# An antibody Fv against a helical face of pyridoxamine 5'-phosphate oxidase

The target, pyridoxamine 5'-phosphate oxidase from Fibrobacter: MSFIDDMFSPHPQRDEVLFAVVSGGNWGRLPSGYVLCSDGRIYLYKKATLNTSWNLLGTNSKMAEEVAELIKVNDNRISALPEDTFCQGITDGCFTEILFSGKHCVSYMIEHCPDTEEIIFWHNEIVRCIREYGYLQDYPLLERRS

The starting antibody Fv: VH: EVQLQESGPSLVKPSQTLSLTCSVTGDSVTDDKWSWIRKFPGNKLEYMGYILPNGSTGYHPSLKSRISITRDTSKNQYYLQLNSVTTEDTATYYCASLRLAVWGAGTTVTVSS VL: DIVLTQSPATLSVTPGDSVSLSCRASQSIFNALHWYQQKSHESPRLLIKYASALHSGIPSRFSGSGSGTDFTLSINSVETEDFGMYFCQQSFSELPTFGGGTKLEIK

Structure prediction before any mutation:
């Protein structure tokens, strides 16, 4: 079950996406998140019961170039991230899916699951970069919980 | 090509306010994270603070009560104001973008009676 | 705060020697460690980003390695223009910190 695989529509194609984060619960919480395209478009995404909304926050090609360079320079670490991390024994938790260009990571309870520390680090590095350009100020960084 | 140039006084008396200007060319002061960094005698570097594209700032905790970083978009400049200086504020002050790997030449400020 | 401890404080070498400079972080910072050179009367110059990636225009005699807490800058065959200060800087936290520096000087 993949929120990211289901969200793409005629607006951004998957091959246009540089970075995406989508979260949703097991039951009843509809997927929502944000998407940065290689050309610098940044969207909020929200799946609703009857339709899907894509809200363009802005376009900044310098921001996209910086994020692309960060991923490229660190490809040896990012490409080796675990694709699936799952925290046993928690019910009614949240899935978080992160797309780092061509790398797709799926986590159940990302802040609690073992083996997610480096996934969280690279997520936070990219979000900090996006925040420095004035977007996503209200979206909290992820924190590893023990 | 992005270039940064600091300007301001080289001598400030204790208890006064240190005011420095960074002139930015080749980029907009609203398009990057702009920083002030200082190097003390003895070669210790201290990151002082930043201003973001949306105007938000962040400051080193030890300076928070007396530092201010602002900008003027029409002049494409950003500024450092450090209140109530002491001789411990004697340093070379740099404006910089760490992301762009661009630093000004630095300006040496001496705080002395 | 993340403390970066550089060692040695001073390295005295002859041009042509190969050297290694150490930077140790007080906690894991993955590879969010960058190396700068500062010569006398100049501003800092980025050499290595993300522990091992050579910055554009930097000679290939410079290299970096390490991750987690222990990082090394290596200079293969030091040249006369390489003398000066070397700093590490972390970007793991919102506010960067710098190491205390290593002075590379002529023997």
């Amino acid at each position: 079950m993949s929120f990211i695989d289901d969200m793409f529509s005629p607006h951004p194609q998957r091959d246009e996406v540089l970075f995406a984060v989508v979260s949703g619960g097991n039951w009843g919480r509809l997927p929502s998140g944000y998407v940065l395209c290689s050309d610098g478009r940044i969207y909020l995404y929200k799946k609703a019961t009857l339709n899907t909304s894509w809200n363009l926050l802005g376009t900044n090609s310098k921001m996209a170039e910086e994020v692309a360079e960060l991923i490229k320079v660190n490809d040896n670490r990012i490409s080796a991230l675990p694709e699936d991390t799952f925290c046993q024994g928690i019910t009614d938790g949240c899935f978080t899916e992160i797309l780092f260009s061509g790398k797709h990571c799926v986590s159940y309870m990302i802040e609690h699951c073992p083996d997610t520390e480096e996934i969280i680090f690279w997520h936070n590095e990219i979000v900090r970069c996006i925040r420095e350009y004035g977007y996503l100020q209200d979206y909290p960084l992820l924190e590893r919980r023990s | 090509e992005v270039q940064l140039q600091e300007s301001g006084p080289s001598l400030v008396k204790p208890s006064q306010t240190l005011s420095l200007t960074c002139s930015v060319t080749g980029d907009s002061v609203t398009d990057d994270k702009w920083s002030w960094i200082r190097k003390f005698p003895g070669n210790k570097l201290e990151y002082m603070g930043y201003i973001l594209p949306n105007g938000s700032t962040g400051y080193h905790p030890s300076l928070k009560s007396r530092i201010s970083i602002t900008r003027d978009t029409s002049k494409n400049q950003y500024y450092l104001q450090l209140n109530s200086v002491t001789t411990e504020d004697t340093a070379t002050y740099y404006c910089a973008s760490l992301r762009l790997a661009v630093w000004g030449a630095g300006t040496t400020v001496t705080v002395s009676s | 705060d993340i403390v970066l401890t550089q060692s040695p404080a001073t390295l005295s070498v002859t041009p042509g020697d190969s050297v290694s400079l150490s930077c140790r972080a007080s906690q894991s910072i993955f590879n969010a460690l960058h190396w700068y050179q500062q010569k006398s009367h100049e501003s800092p110059r980025l050499l290595i980003k993300y522990a091992s990636a050579l910055h554009s225009g930097i000679p290939s005699r410079f290299s970096g390695s390490g991750s987690g807490t222990d990082f090394t800058l290596s200079i293969n065959s030091v040249e006369t223009e390489d003398f000066g200060m070397y700093f590490c800087q972390q970007s793991f936290s919102e506010l960067p910190t710098f190491g205390g520096g290593t002075k590379l000087e002529i023997k």

Antibody residues are marked HC for the heavy chain or LC for the light chain and are numbered sequentially along each; unmarked residues belong to the target. Every structure and binding outcome described here was computed rather than measured.

The site was largely helical, with glutamates around a hydrophobic patch formed by Leu70, Val73, Phe121 and Trp122. The light chain covered this patch, chiefly through LC Phe30, LC Tyr50 and LC Phe92. HC Leu52 and HC Pro53 lay against a helix end at Glu132. Salt bridges joined HC Asp27 to Lys62, HC Lys33 to Glu132, HC Arg99 to Glu66 and the framework residue LC Lys49 to Glu69.

Each candidate was made from the best design so far, called the parent, and compared with it.

## Glu66 and the hydrophobic patch

The first candidate, HC L52I/N54D/R99N, was predicted to bind far more weakly than the starting design. In the parent, HC Leu52 rested on Glu132 and HC Asn54 on Gly134. HC Arg99, in CDR-H3, paired with Glu66 and hydrogen-bonded to Tyr133, although it also lay near the positive Lys62. The candidate could not be placed reliably on the target. Loss of the salt bridge was a plausible cause, but the effects of the three replacements could not be separated.

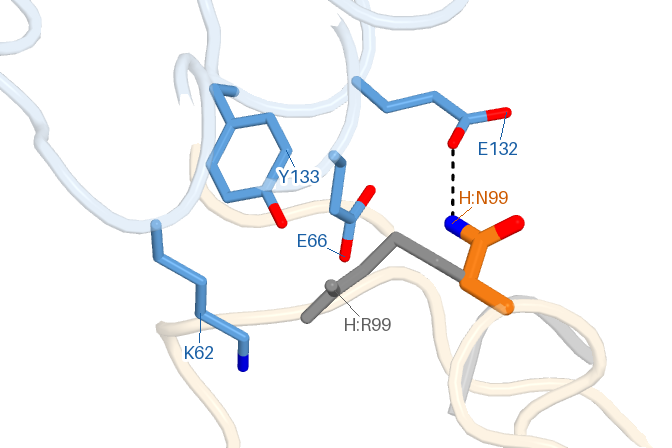
HC R99N beside Lys62, Glu66, Glu132 and Tyr133, with the old side chain in gray, the new one in orange and target residues in blue. Each close-up shows one of several predicted models, with close polar atoms joined by dashes; the text goes by what most predictions agree on, which may be fewer bonds.

LC Y50T, in CDR-L2, also gave much weaker predicted binding. The tyrosine had packed against Leu70, Val73, Asn74 and Trp122 while hydrogen-bonding to Glu125. No dependable pose emerged with threonine, which retained a hydroxyl but probably lacked the reach and broad surface of the ring.

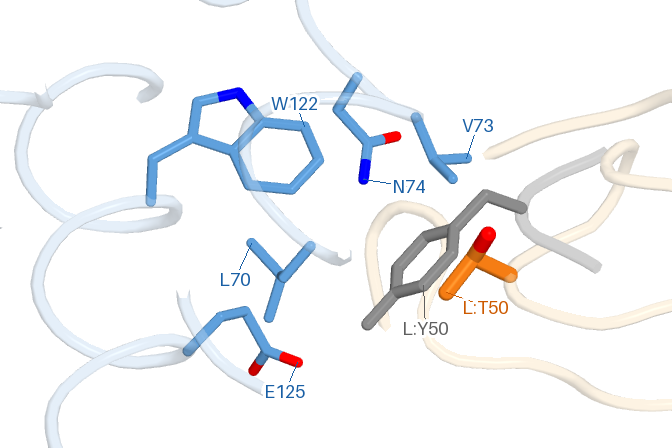
LC Y50T with Leu70, Val73, Asn74, Trp122 and Glu125.

With HC R99H alone, the Fv was predicted to bind more weakly, and its position on the target was uncertain. Histidine is shorter than arginine and mostly uncharged at neutral pH, so it was presumably a poor partner for Glu66. Any relief of repulsion from Lys62 did not appear to compensate.

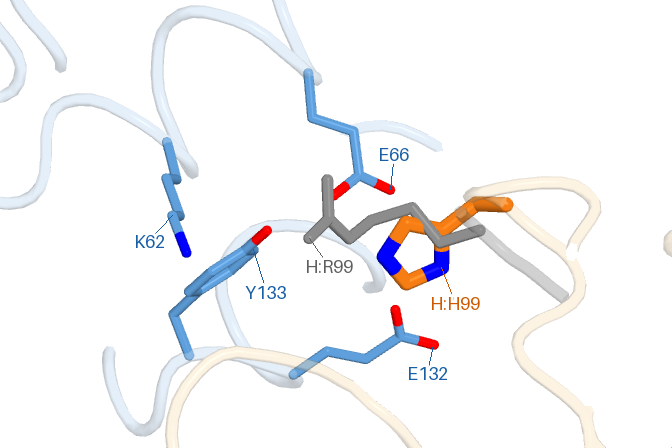
HC R99H near Lys62, Glu66, Glu132 and Tyr133.

The CDR-L3 replacement LC F92Q left predicted binding about the same. Glutamine lay against Phe121 as phenylalanine had, and the backbone hydrogen bond to Arg128 persisted. Neither contact seemed to require an aromatic ring. The starting design remained the parent.

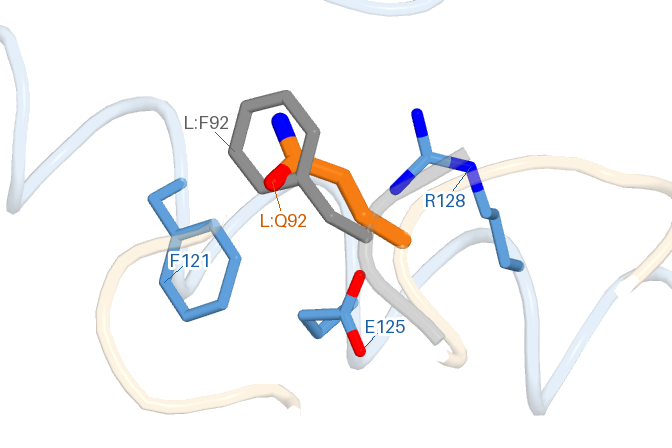
LC F92Q beside Phe121, Glu125 and Arg128.

## The helix end at Glu132 and the adjoining surface

The candidate carrying HC L52A, in CDR-H2, was predicted to bind far more tightly and became the parent. Alanine still touched Glu132, and new hydrogen bonds appeared around it. The backbone of HC Asp31 bonded to Tyr133, while HC Asn54 bonded to the backbone of Arg131 and, through its own backbone, to that of Glu132. LC Ala32 lost its contact with Phe121. The smaller side chain may have let the heavy-chain loops settle against the helix end in this design.

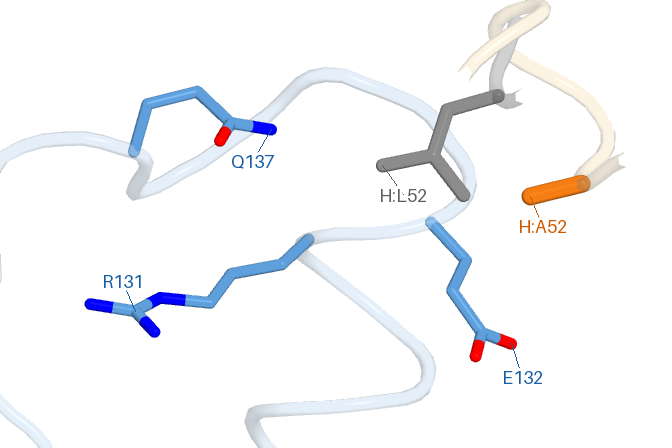
HC L52A with Arg131, Glu132 and Gln137.

Reversing a charge with HC R99E weakened predicted binding. Where arginine had packed against Glu66 and formed a salt bridge, glutamate brought one negative charge close to another. A new salt bridge from HC Asp32 to Lys62 was apparently too little to offset the exchange, and arginine was retained.

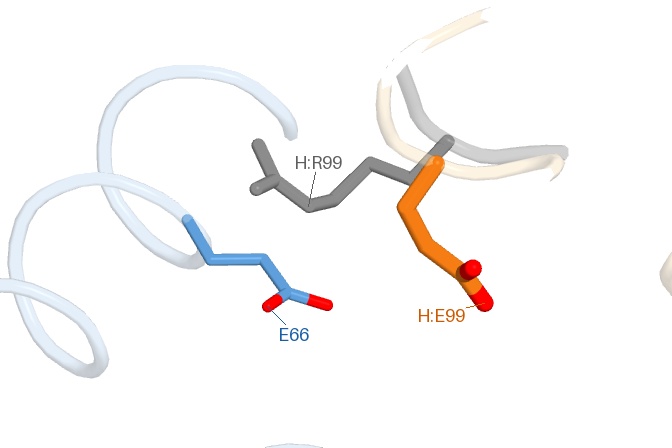
HC R99E next to Glu66.

The LC Y50N candidate was predicted to bind much more weakly. In this parent, LC Tyr50 lay against Leu70, Val73, Asn74 and Trp122 without the hydrogen bond to Glu125. Asparagine, like threonine before it, yielded no trustworthy model of the complex, suggesting that the ring's packing mattered in its own right.

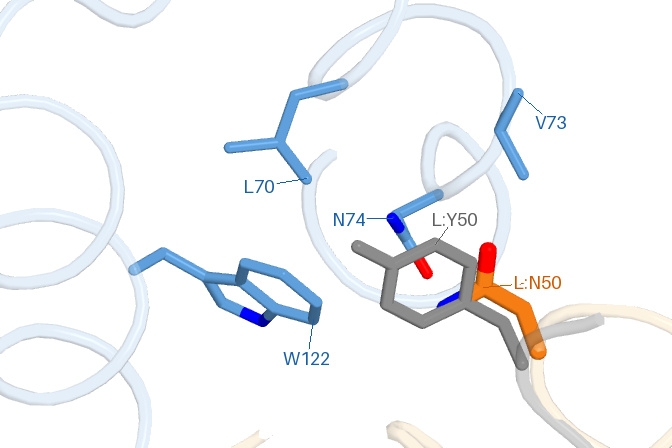
LC Y50N laid onto the parent's pose, with Leu70, Val73, Asn74 and Trp122.

Predicted binding also fell sharply with HC P53K. The proline had fitted against Glu132 and Tyr133, whereas the lysine candidate had no well-defined placement. Although a positive charge might seem suited to this acidic surface, the compact ring and its restraint on the CDR-H2 backbone were probably worth more.

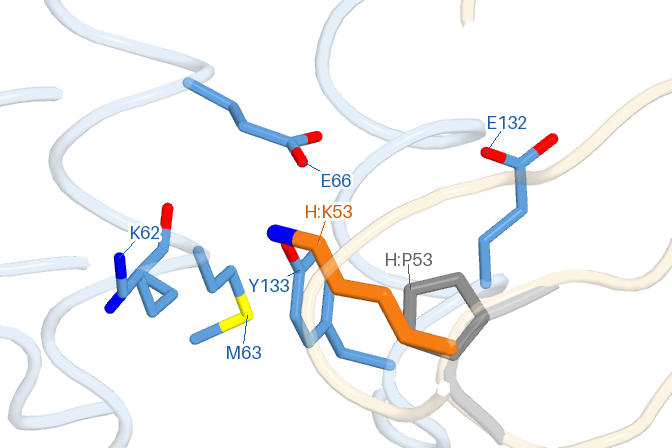
HC P53K superimposed on the parent's pose, with Lys62, Met63, Glu66, Glu132 and Tyr133.

## Polar contacts at Arg77 and Glu66

LC N31S, in CDR-L1, was predicted to bind more tightly and was carried forward alongside HC L52A. Asparagine had hydrogen-bonded to Asn74 and touched Arg77 and Trp122; serine kept only the Arg77 contact. Elsewhere, LC Ala32 returned to Phe121, the backbone of LC Gly66 hydrogen-bonded to Arg77, and LC Tyr50 regained its bond to Glu125 while losing contact with Val73. The benefit therefore seemed to come from a better fit of the surrounding light chain.

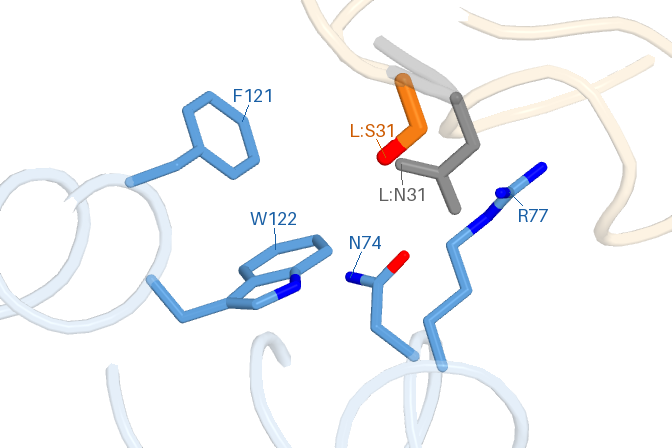
LC N31S among Asn74, Arg77, Phe121 and Trp122.

HC R99N, now made on its own, led to weaker predicted binding. The parent's arginine formed salt bridges with both Glu66 and Glu69, but asparagine only grazed Glu66. Together with the histidine and glutamate candidates, this pointed to a need for length and positive charge.

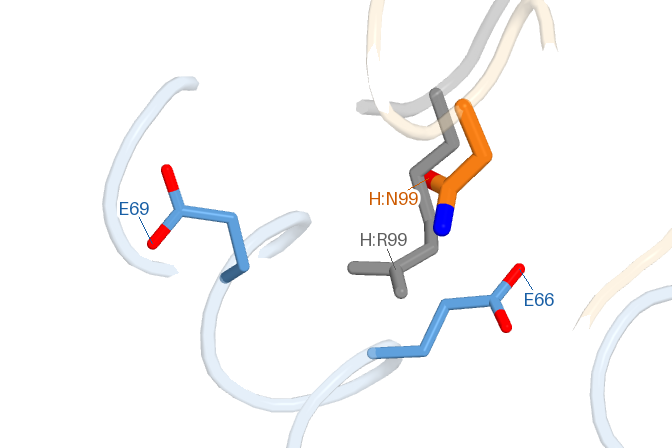
HC R99N with Glu66 and Glu69.

## The helix from Glu117 to Glu132

With LC F30L, in CDR-L1, the Fv was predicted to bind far more weakly. Phenylalanine had lain across Glu117, Glu118 and Phe121, and no reliable arrangement was found with leucine. Hydrophobicity alone seemed insufficient, perhaps because a branched side chain could not cover the helix as a flat ring did.

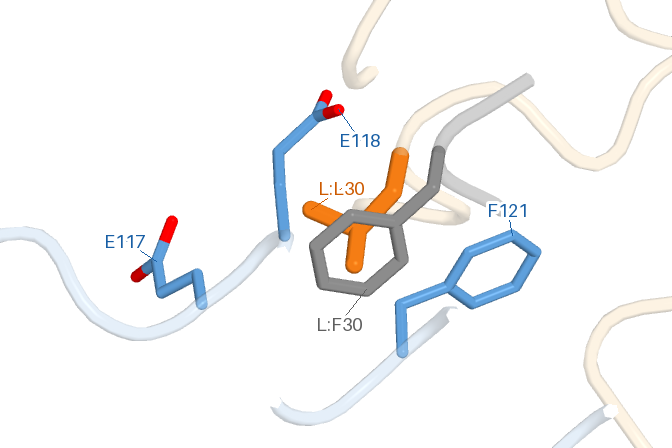
LC F30L beside Glu117, Glu118 and Phe121.

A large loss in predicted binding followed LC S91Q, in CDR-L3, so the parent was kept. Both serine and glutamine made only marginal contact with Glu125, and the contacts did not explain the result.

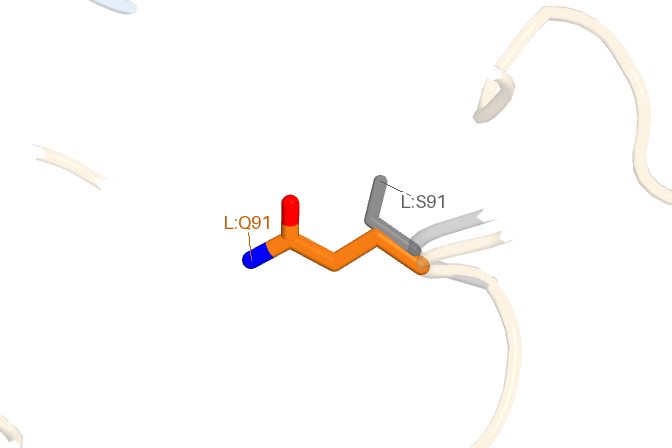
LC S91Q, with no target residue near enough to be drawn.

The candidate combining HC A52L/L100M with LC F30H was predicted to bind more tightly and became the parent. LC His30 preserved the packing against Glu117, Glu118 and Phe121 and added a hydrogen bond to Glu118, as a flat ring bearing an NH group can. The restored HC Leu52 still touched Glu132, but the HC Asp31 bond to Tyr133 was lost, as were the packing and backbone bond between HC Asn54 and Glu132. Neither leucine nor methionine at HC position 100 made lasting contact with the target. Histidine offered the most visible explanation, yet no replacement was tested alone on this parent, and the gain could be assigned only to the set.

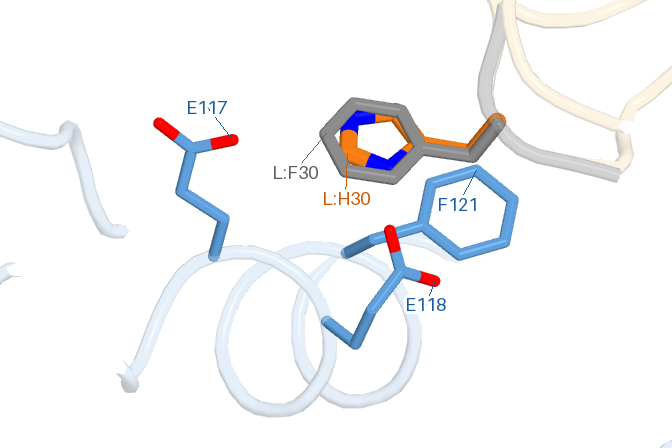
LC F30H with Glu117, Glu118 and Phe121.

HC L52F made predicted binding much weaker. Leucine had packed against Glu132, whereas phenylalanine merely brushed Glu132 and Gln137, and HC Asp32 came close to the like charge of Glu132. A position that had accommodated alanine and leucine apparently could not take the bulky, rigid ring without disturbing its surroundings.

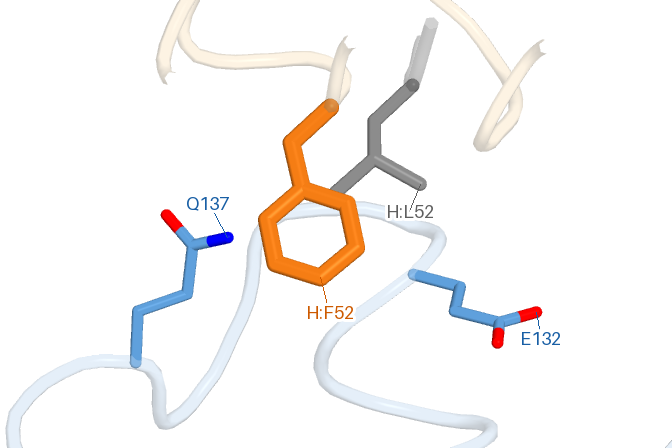
HC L52F near Glu132 and Gln137.

## The interface as a whole

The best design was the HC A52L/L100M plus LC F30H candidate, which was predicted to bind far more tightly than the starting Fv and had a confidently modelled interface. Because HC position 52 had returned to leucine, its net replacements were HC L100M and LC F30H/N31S.

Its sequence: VH: EVQLQESGPSLVKPSQTLSLTCSVTGDSVTDDKWSWIRKFPGNKLEYMGYILPNGSTGYHPSLKSRISITRDTSKNQYYLQLNSVTTEDTATYYCASLRMAVWGAGTTVTVSS VL: DIVLTQSPATLSVTPGDSVSLSCRASQSIHSALHWYQQKSHESPRLLIKYASALHSGIPSRFSGSGSGTDFTLSINSVETEDFGMYFCQQSFSELPTFGGGTKLEIK

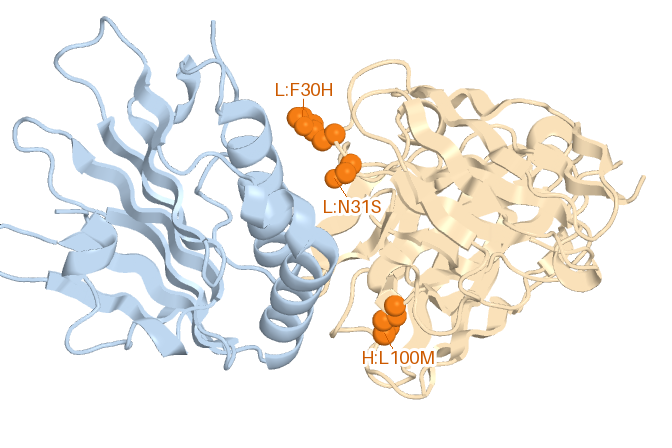
The whole final complex, with the target in pale blue, the Fv in pale orange and the side chains that differ from the start as orange spheres.

The predictions favored rings over the hydrophobic patch and complementary charges around it. The clearest preferences were for tyrosine at LC 50, against Leu70, Asn74 and Trp122; a flat ring at LC 30, where histidine could also bond to Glu118; a long, positive arginine at HC 99, facing Glu66; and proline at HC 53, against Tyr133. The salt bridges from HC Asp27, HC Lys33 and LC Lys49 were present in both the starting and final designs, though these residues were never varied.

Serine was preferred to asparagine at LC 31, and LC 92 accepted either phenylalanine or glutamine. At HC 52, alanine was strongly favored as a single replacement, although leucine served in the best combination. The changes to avoid, according to the predictions, were small polar residues at LC 50, leucine at LC 30, glutamine at LC 91, a bulky ring at HC 52, lysine at HC 53, and neutral or acidic side chains at HC 99.